Scientist: The one aromatic residue at this site is a phenylalanine, on a helix of our target, GatB/Yqey from Lentisphaera. The target sequence is: MKTRLMNDFKESMKNKDATKKAVVTEIRGAIKNKEINEKIEASDAQITAIIQKIQKEMHESLDAFKKAGNAEQVAELKARLEIVATYLPKEMDEEEMKSIIEQVVNDLEDKSMKNMGRTIASVKSQVEGAGYLVNGGKLSGLVKAALS

The starting design, a 94-residue minibinder, is: SAEAQEANLERLIERLRRFFEANPGASPADLLGEAFRRLLRLARTDQDREALGEIMAKRYERKRDEFRSPDQVLDYLRSFLRLMGLVPYFREVQ

Predicted starting complex, target first:
Amino acid sequence: MKTRLMNDFKESMKNKDATKKAVVTEIRGAIKNKEINEKIEASDAQITAIIQKIQKEMHESLDAFKKAGNAEQVAELKARLEIVATYLPKEMDEEEMKSIIEQVVNDLEDKSMKNMGRTIASVKSQVEGAGYLVNGGKLSGLVKAALS
Amino acid sequence: SAEAQEANLERLIERLRRFFEANPGASPADLLGEAFRRLLRLARTDQDREALGEIMAKRYERKRDEFRSPDQVLDYLRSFLRLMGLVPYFREVQ
Repeated sequence: MKTRLMNDFKESMKNKDATKKAVVTEIRGAIKNKEINEKIEASDAQITAIIQKIQKEMHESLDAFKKAGNAEQVAELKARLEIVATYLPKEMDEEEMKSIIEQVVNDLEDKSMKNMGRTIASVKSQVEGAGYLVNGGKLSGLVKAALS
Repeated sequence: SAEAQEANLERLIERLRRFFEANPGASPADLLGEAFRRLLRLARTDQDREALGEIMAKRYERKRDEFRSPDQVLDYLRSFLRLMGLVPYFREVQ
């Protein structure tokens, strides 16, 4: 991941792609700050978590400018969000995630809501272990439905 | 232009750096809060100030305890303004 970000930074400078340069620069900066502060080399999983946090924060800003009616800023943030998404794994298909949820739920002794947190953690671990991104809201909703 | 936006970004950050240097006993959380208030006073329109205020309130609650130094706060503020494309929404500083 870090090598890809460095190559994309160089390419964005050659192509004068200011939007991609801004996104890649800030992702690389966030990784560097984490590595310096924690005295570590960030893993691909840790880099993914950093990028997901950036994406969440950008969506919050997008919503605020939508509410304010600032169409130019909304369009600019959407373009940046499209680039950020290219550095994240794909989200697992809902049907595949339902299948994993069903398997985890079928192994429970007690299929009640008291196991919701354990079920979410188990499913999340399997989805991420398969190399997919987890949508926390979808996962929670599907697990709740399966345990109801 | 992109060059003009970067120049204004660096002027904004330099003003915040001078403020941080003048307040060596202030916590990183207090510096972040005051930096947001100073940036909000520079918003070009009331509509933009309202949107920026909402964003900054949420970011303060999430970020206030994440920083260990004034330099980390400044690095975050530069990243925040650049990534979100916010520099054009502030009046230029002298």

Colleague: All the structures and binding outcomes here are computed, and none is measured. Each mutant is compared with the parent, meaning the best design so far.

Scientist: Do the binder mutations D48N and K63Y cost us any binding?

Colleague: No, the predicted gain is large. Both lie in helix 3. N48 keeps the hydrogen bond that D48 makes to target N70. K63 has a salt bridge to target E57 but sits near the positive K53, whereas Y63 lies against both and hydrogen-bonds to E57. Relieving that repulsion may help, though the mutations aren't tested separately. Both carry forward.

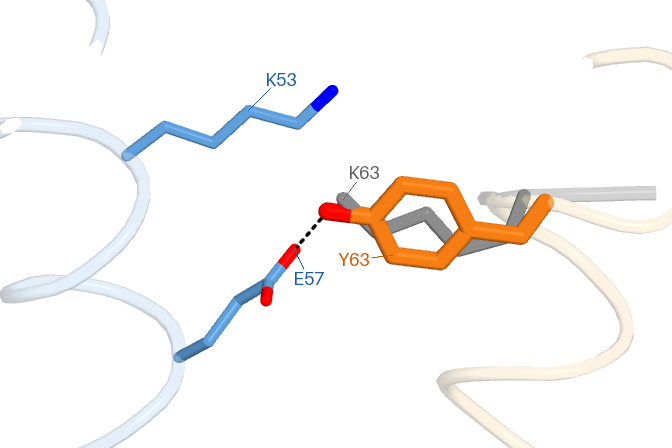
K63Y beside target K53 and E57, with the old side chain gray, the new one orange and target residues blue. In every panel, a dashed line is a polar contact in that particular model; only those that persist from model to model count as bonds in the text.

Scientist: Does the L83A mutant bind more tightly than the parent?

Colleague: Yes, it is predicted to, and it becomes the parent. In helix 4, L83 touches target V23, E26 and I54. Alanine keeps the E26 contact and the backbone hydrogen bond to target R80. Elsewhere, binder E66 and R68 reach target N37, while binder S79 loses its hydrogen bond to E26. Perhaps the smaller side chain lets the binder settle differently.

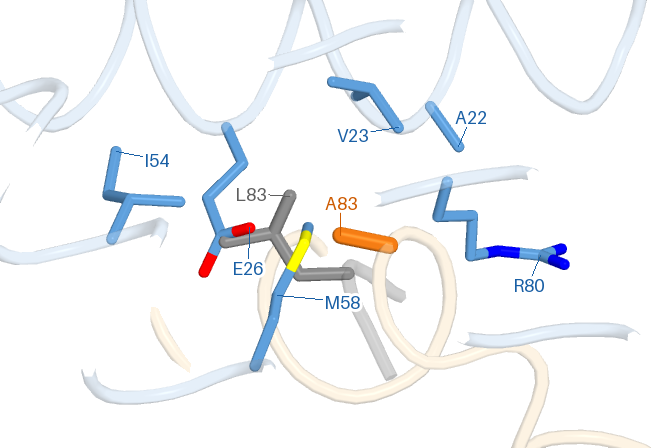
L83A with target V23, E26, I54 and R80.

Scientist: If we swap in S79R, does the binder hold on any differently?

Colleague: Yes, it holds on better in the model, so R79 stays. Serine at this helix 4 position now just rests against target E26. Arginine extends across target T25, E26 and G29, forming a salt bridge with E26 and a hydrogen bond to its backbone. Length and positive charge both seem to suit this acidic spot.

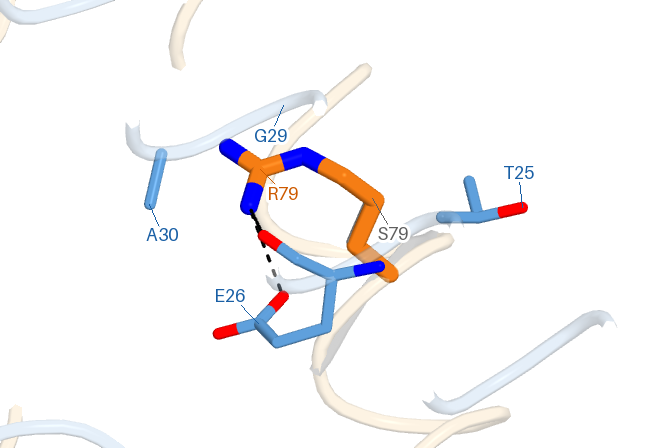
S79R with target T25, E26, G29 and A30.

Scientist: Is R59Q with M84W an upgrade?

Colleague: Yes, a predicted upgrade, and both are kept. In helix 3, Q59 replaces a salt bridge to target E57 with a hydrogen bond. In helix 4, W84 retains methionine's contacts with target M58 and L77, spreads onto E57 and S61, and hydrogen-bonds to S61. The broad ring plausibly fills this partly hydrophobic surface better, but the gain belongs to the pair.

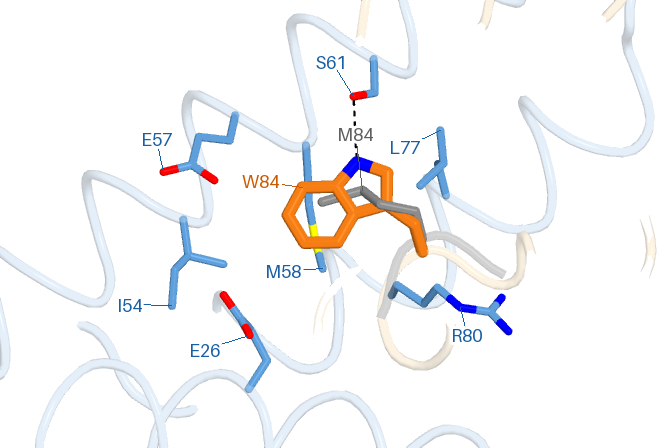
M84W with target E57, M58, S61 and L77.

Scientist: Would L86N tighten or loosen the grip?

Colleague: Loosen it greatly, by prediction, so the parent stays. L86, in a binder loop, leans on target F65, while asparagine finds no stable contact. Binder R79 also loses its salt bridge and hydrogen bond to target E26. A polar amide is probably a poor substitute for leucine against an aromatic ring.

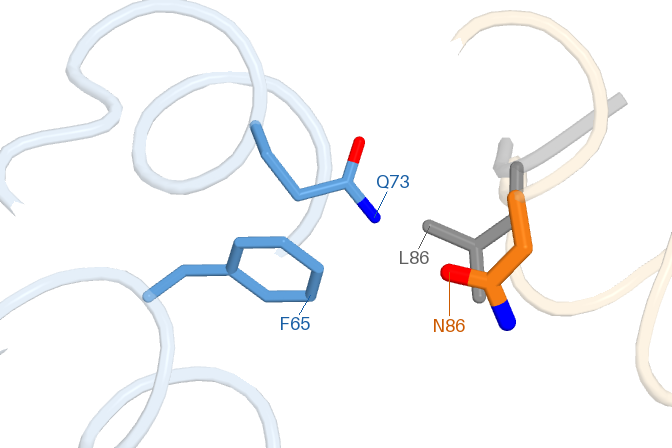
L86N with target F65 and Q73.

Scientist: Does N48F cost us anything?

Colleague: No, predicted binding holds about level, and N48 stays. Phenylalanine reaches target F65 and Q73, with a backbone hydrogen bond preserving the link to N70. However, binder A51 loses touch with target A64, and binder L52 with F65, so gains and losses may cancel.

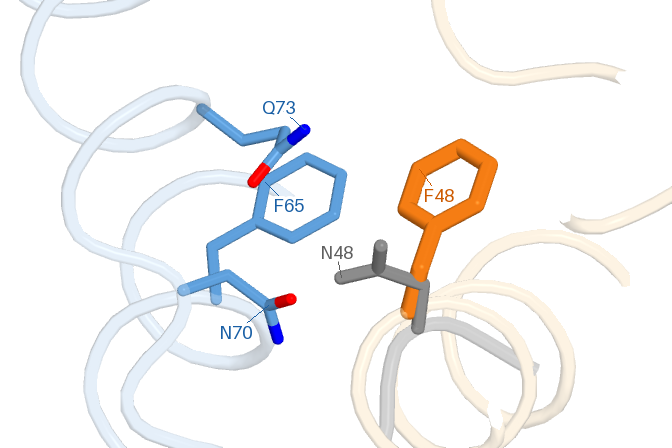
N48F with target F65, N70 and Q73.

Scientist: Does R68K bind more tightly than the parent?

Colleague: No, computed binding is essentially unchanged, so we keep R68. Either residue in this loop rests against target N37, as seems reasonable for two long, positive side chains.

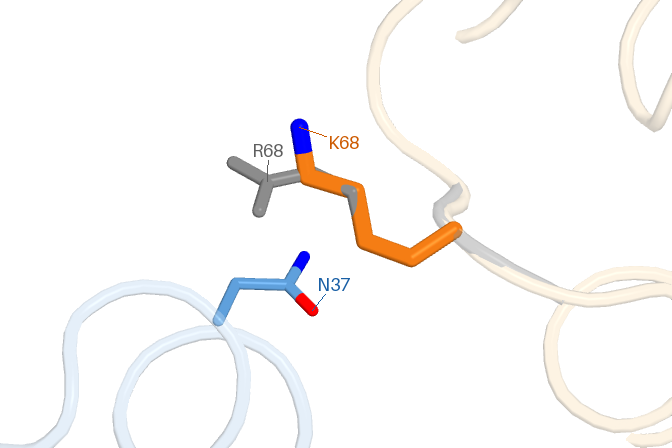
R68K with target N37.

Scientist: With A51Y swapped in, is the hold any different?

Colleague: Not really, in the model, and A51 remains. Tyrosine in helix 3 keeps alanine's contacts with target A64 and F65 and adds A68. But binder Q47 stops packing against A68, L52 leaves F65, and N48 loses its bond to target N70. The ring seems to gain contact at its neighbours' expense.

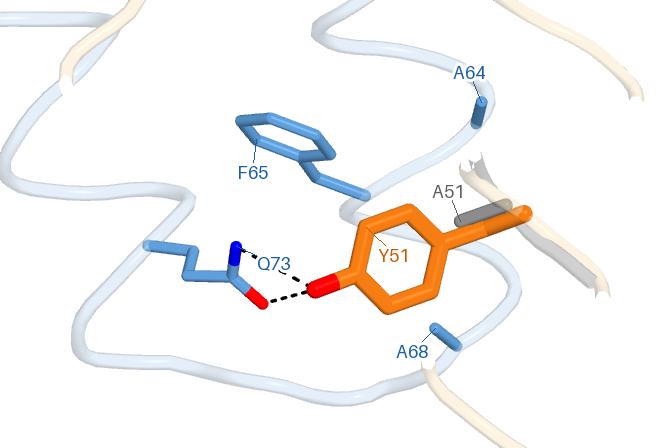
A51Y with target A64, F65 and A68.

Scientist: Is I55D an upgrade over the parent?

Colleague: No, it's a large predicted downgrade and is dropped. From helix 3, I55 covers target S61, A64 and F65. The mutant can't be placed reliably on the target, so its contacts are unknown. A likely cause is the cost of stripping water from a charged aspartate against a mostly nonpolar patch.

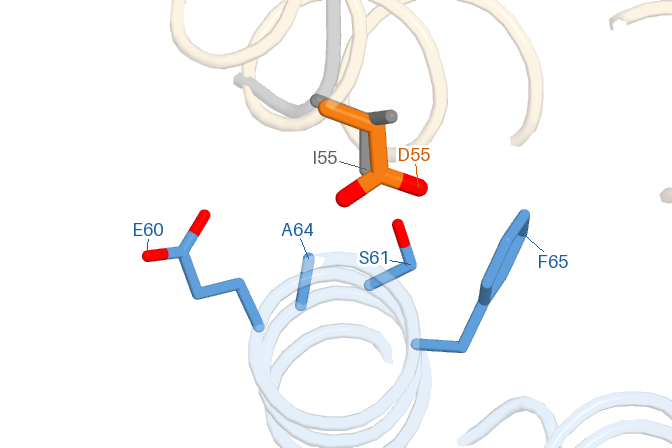
I55D laid onto the parent's pose, with target E60, S61, A64 and F65.

Scientist: Would W84R with G85L tighten the grip or loosen it?

Colleague: Loosen it, the prediction says, so neither is kept. R84 forms salt bridges with target E26 and E57 and still bonds to S61, but lacks tryptophan's packing against S61 and L77. In the adjoining loop, L85 meets target E76 and R80, where glycine makes little contact. Binder Q47 and N48 lose their hydrogen bonds to the target. New salt bridges apparently don't cover the losses, though either mutation could be responsible.

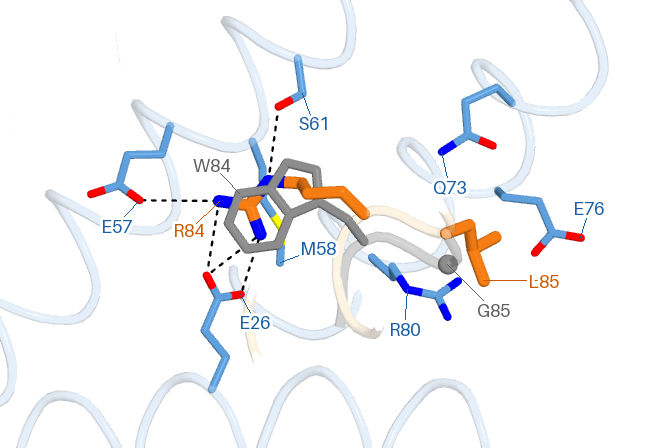
W84R and G85L with target E26, E57, M58, S61, E76 and R80.

Scientist: Is there a binding cost to E54D with E66Q?

Colleague: None is predicted, nor a gain, so the parent stands. The shorter D54 loses the salt bridge to target K67 and only grazes A64, which suggests that bridge is dispensable. Loop position 66 bonds to target N37 through the backbone, and glutamine preserves that.

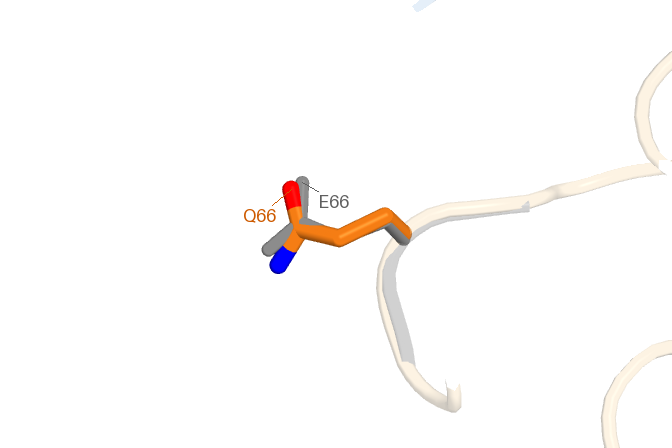
E66Q, with no target residue near enough to draw.

Scientist: Does the I55L mutant bind more tightly?

Colleague: No, modelled binding is much the same, and I55 stays. Leucine keeps the contact with target S61 but not those with A64 and F65. Given the aspartate result, hydrophobic character here seems to matter more than exact shape.

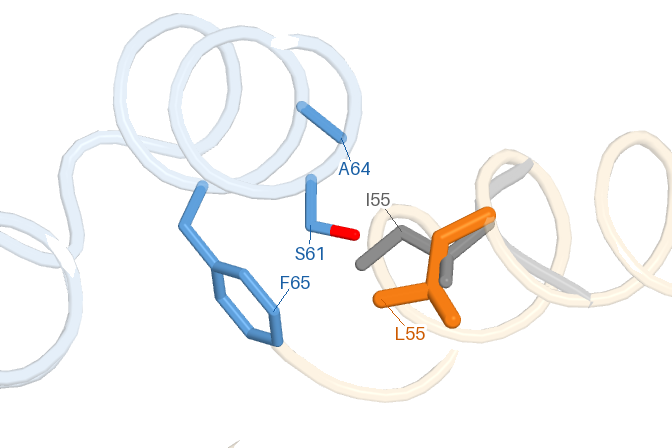
I55L with target S61, A64 and F65.

Scientist: If we bring in R62S and Q72L, does the hold change?

Colleague: Not appreciably, by prediction, so neither carries forward. S62 gives up arginine's salt bridge to target E60 and most contact with K53 and E57. In helix 4, L72 loses glutamine's hydrogen bonds to target N33 and N37. Binder E66 and F67 pick up contacts with N33, which may compensate.

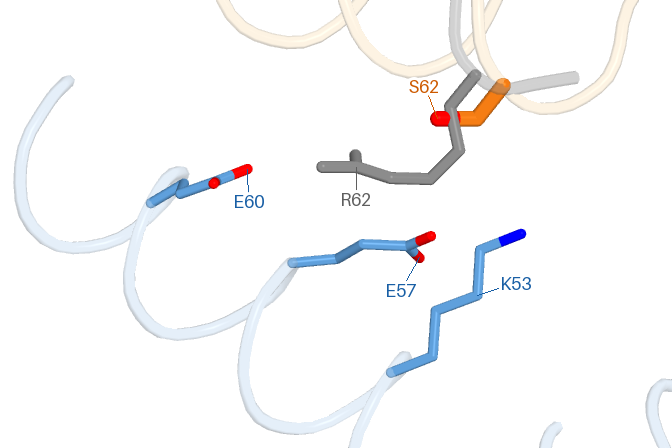
R62S with target K53, E57 and E60.

Scientist: Is Y89W an upgrade?

Colleague: No, it's a predicted sideways move, and Y89 remains. This loop tyrosine touches target F65 and Q73 and hydrogen-bonds to N70 and Q73. Tryptophan keeps the Q73 interactions and trades the others for contact with target E72. Either aromatic appears to serve.

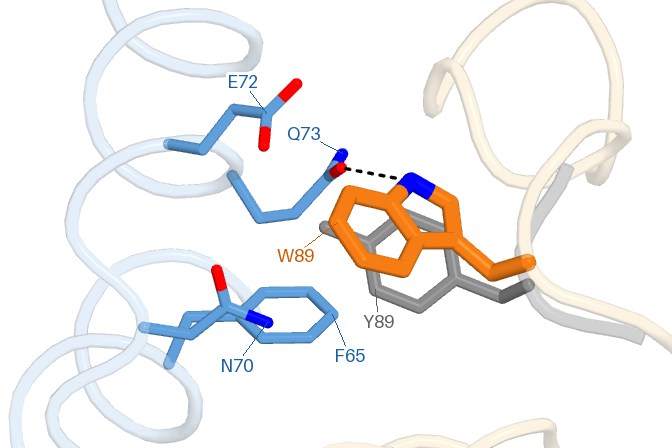
Y89W with target F65, N70, E72 and Q73.

Scientist: Would N48H make the grip tighter or looser?

Colleague: Likely neither, according to the model, so N48 stays. Histidine also hydrogen-bonds to target N70, and its added packing there brings no evident benefit.

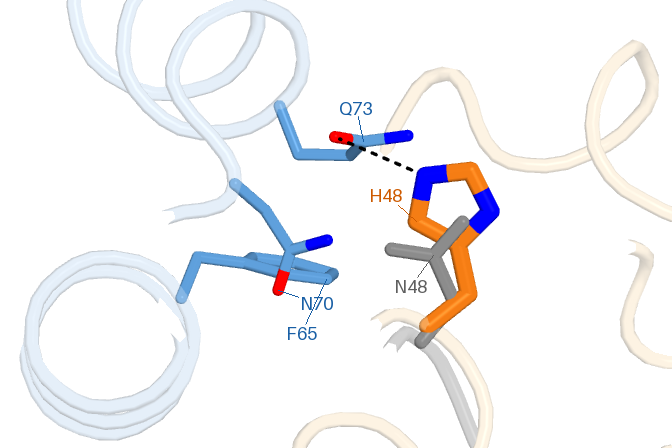
N48H with target F65, N70 and Q73.

Scientist: Does K58N cost us binding?

Colleague: No, binding is expected to hold steady, and the parent is unchanged. K58, in helix 3, lies against target E60 without a salt bridge, and the shorter asparagine hardly reaches it. That contact probably contributes little.

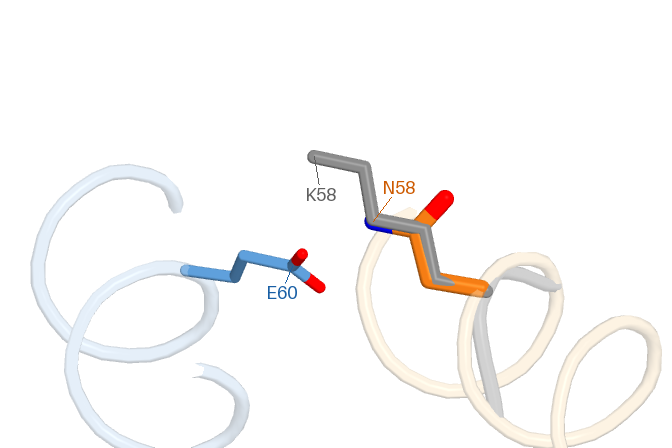
K58N with target E60.

Scientist: Does K58R with Q59R bind more tightly than the parent?

Colleague: No, predicted binding is about equal, and neither is adopted. R58 only brushes target E60, while R59 restores the salt bridge to target E57 in place of glutamine's hydrogen bond. This hints that W84 drives the earlier paired gain, although K58R keeps it from being a clean test.

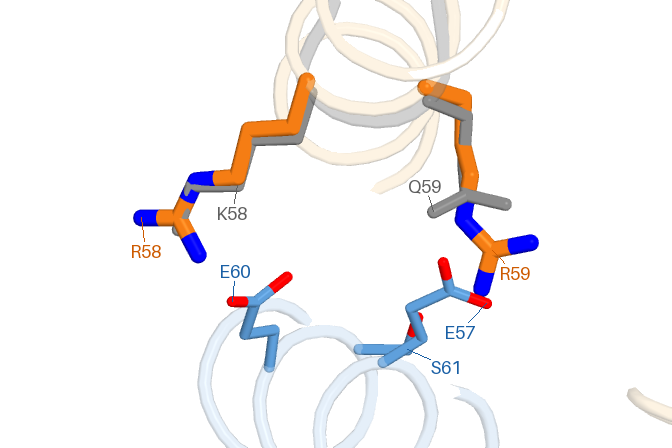
K58R and Q59R with target E57, E60 and S61.

Scientist: If we swap in E54K and G85A, does the binder hold on differently?

Colleague: Not really; the computed hold is as before, so the parent stays. K54 loses glutamate's contacts with target A64 and K67, while A85 gains one with target E76. The two could offset each other, but again the K67 salt bridge looks optional.

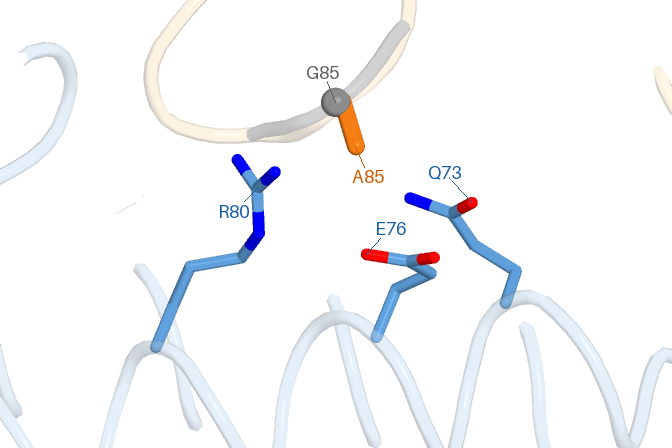
G85A with target Q73, E76 and R80.

Scientist: Which design is best overall?

Colleague: The one carrying D48N, R59Q, K63Y, S79R, L83A and M84W. It is predicted to bind far better than the start, with a confidently modelled interface. Its sequence is: SAEAQEANLERLIERLRRFFEANPGASPADLLGEAFRRLLRLARTDQNREALGEIMAKQYERYRDEFRSPDQVLDYLRRFLRAWGLVPYFREVQ

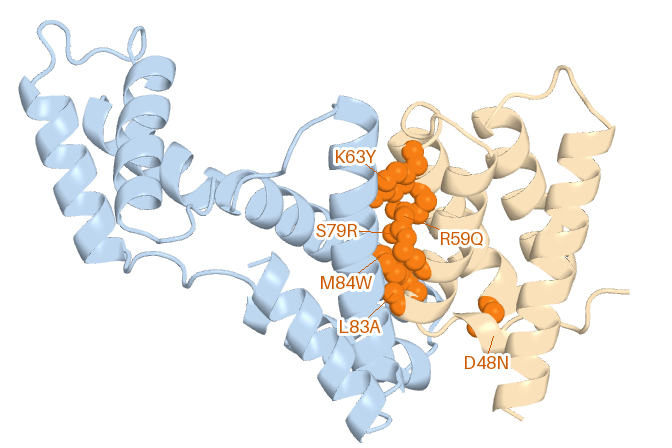
The whole final complex, with the target pale blue, the binder pale orange and side chains that differ from the start as orange spheres.

Scientist: So what does this target want from a binder?

Colleague: The predictions favor hydrophobic side chains around target F65: isoleucine or leucine at binder position 55, and leucine at 86. Near target E26, they favor arginine at 79 and a small alanine at 83. They also favor designs with tyrosine at 63, against target K53 and E57, and tryptophan at 84, over target M58, S61 and L77, though each arrives with a partner mutation.

Binder positions 48, 51, 58, 68 and 89 tolerate the alternatives tried on this design, and extra contacts there don't improve predicted binding. Avoid aspartate at 55, asparagine at 86, and W84R combined with G85L. Above all, the predictions favor keeping positions 55 and 86 nonpolar where they face the target's phenylalanine.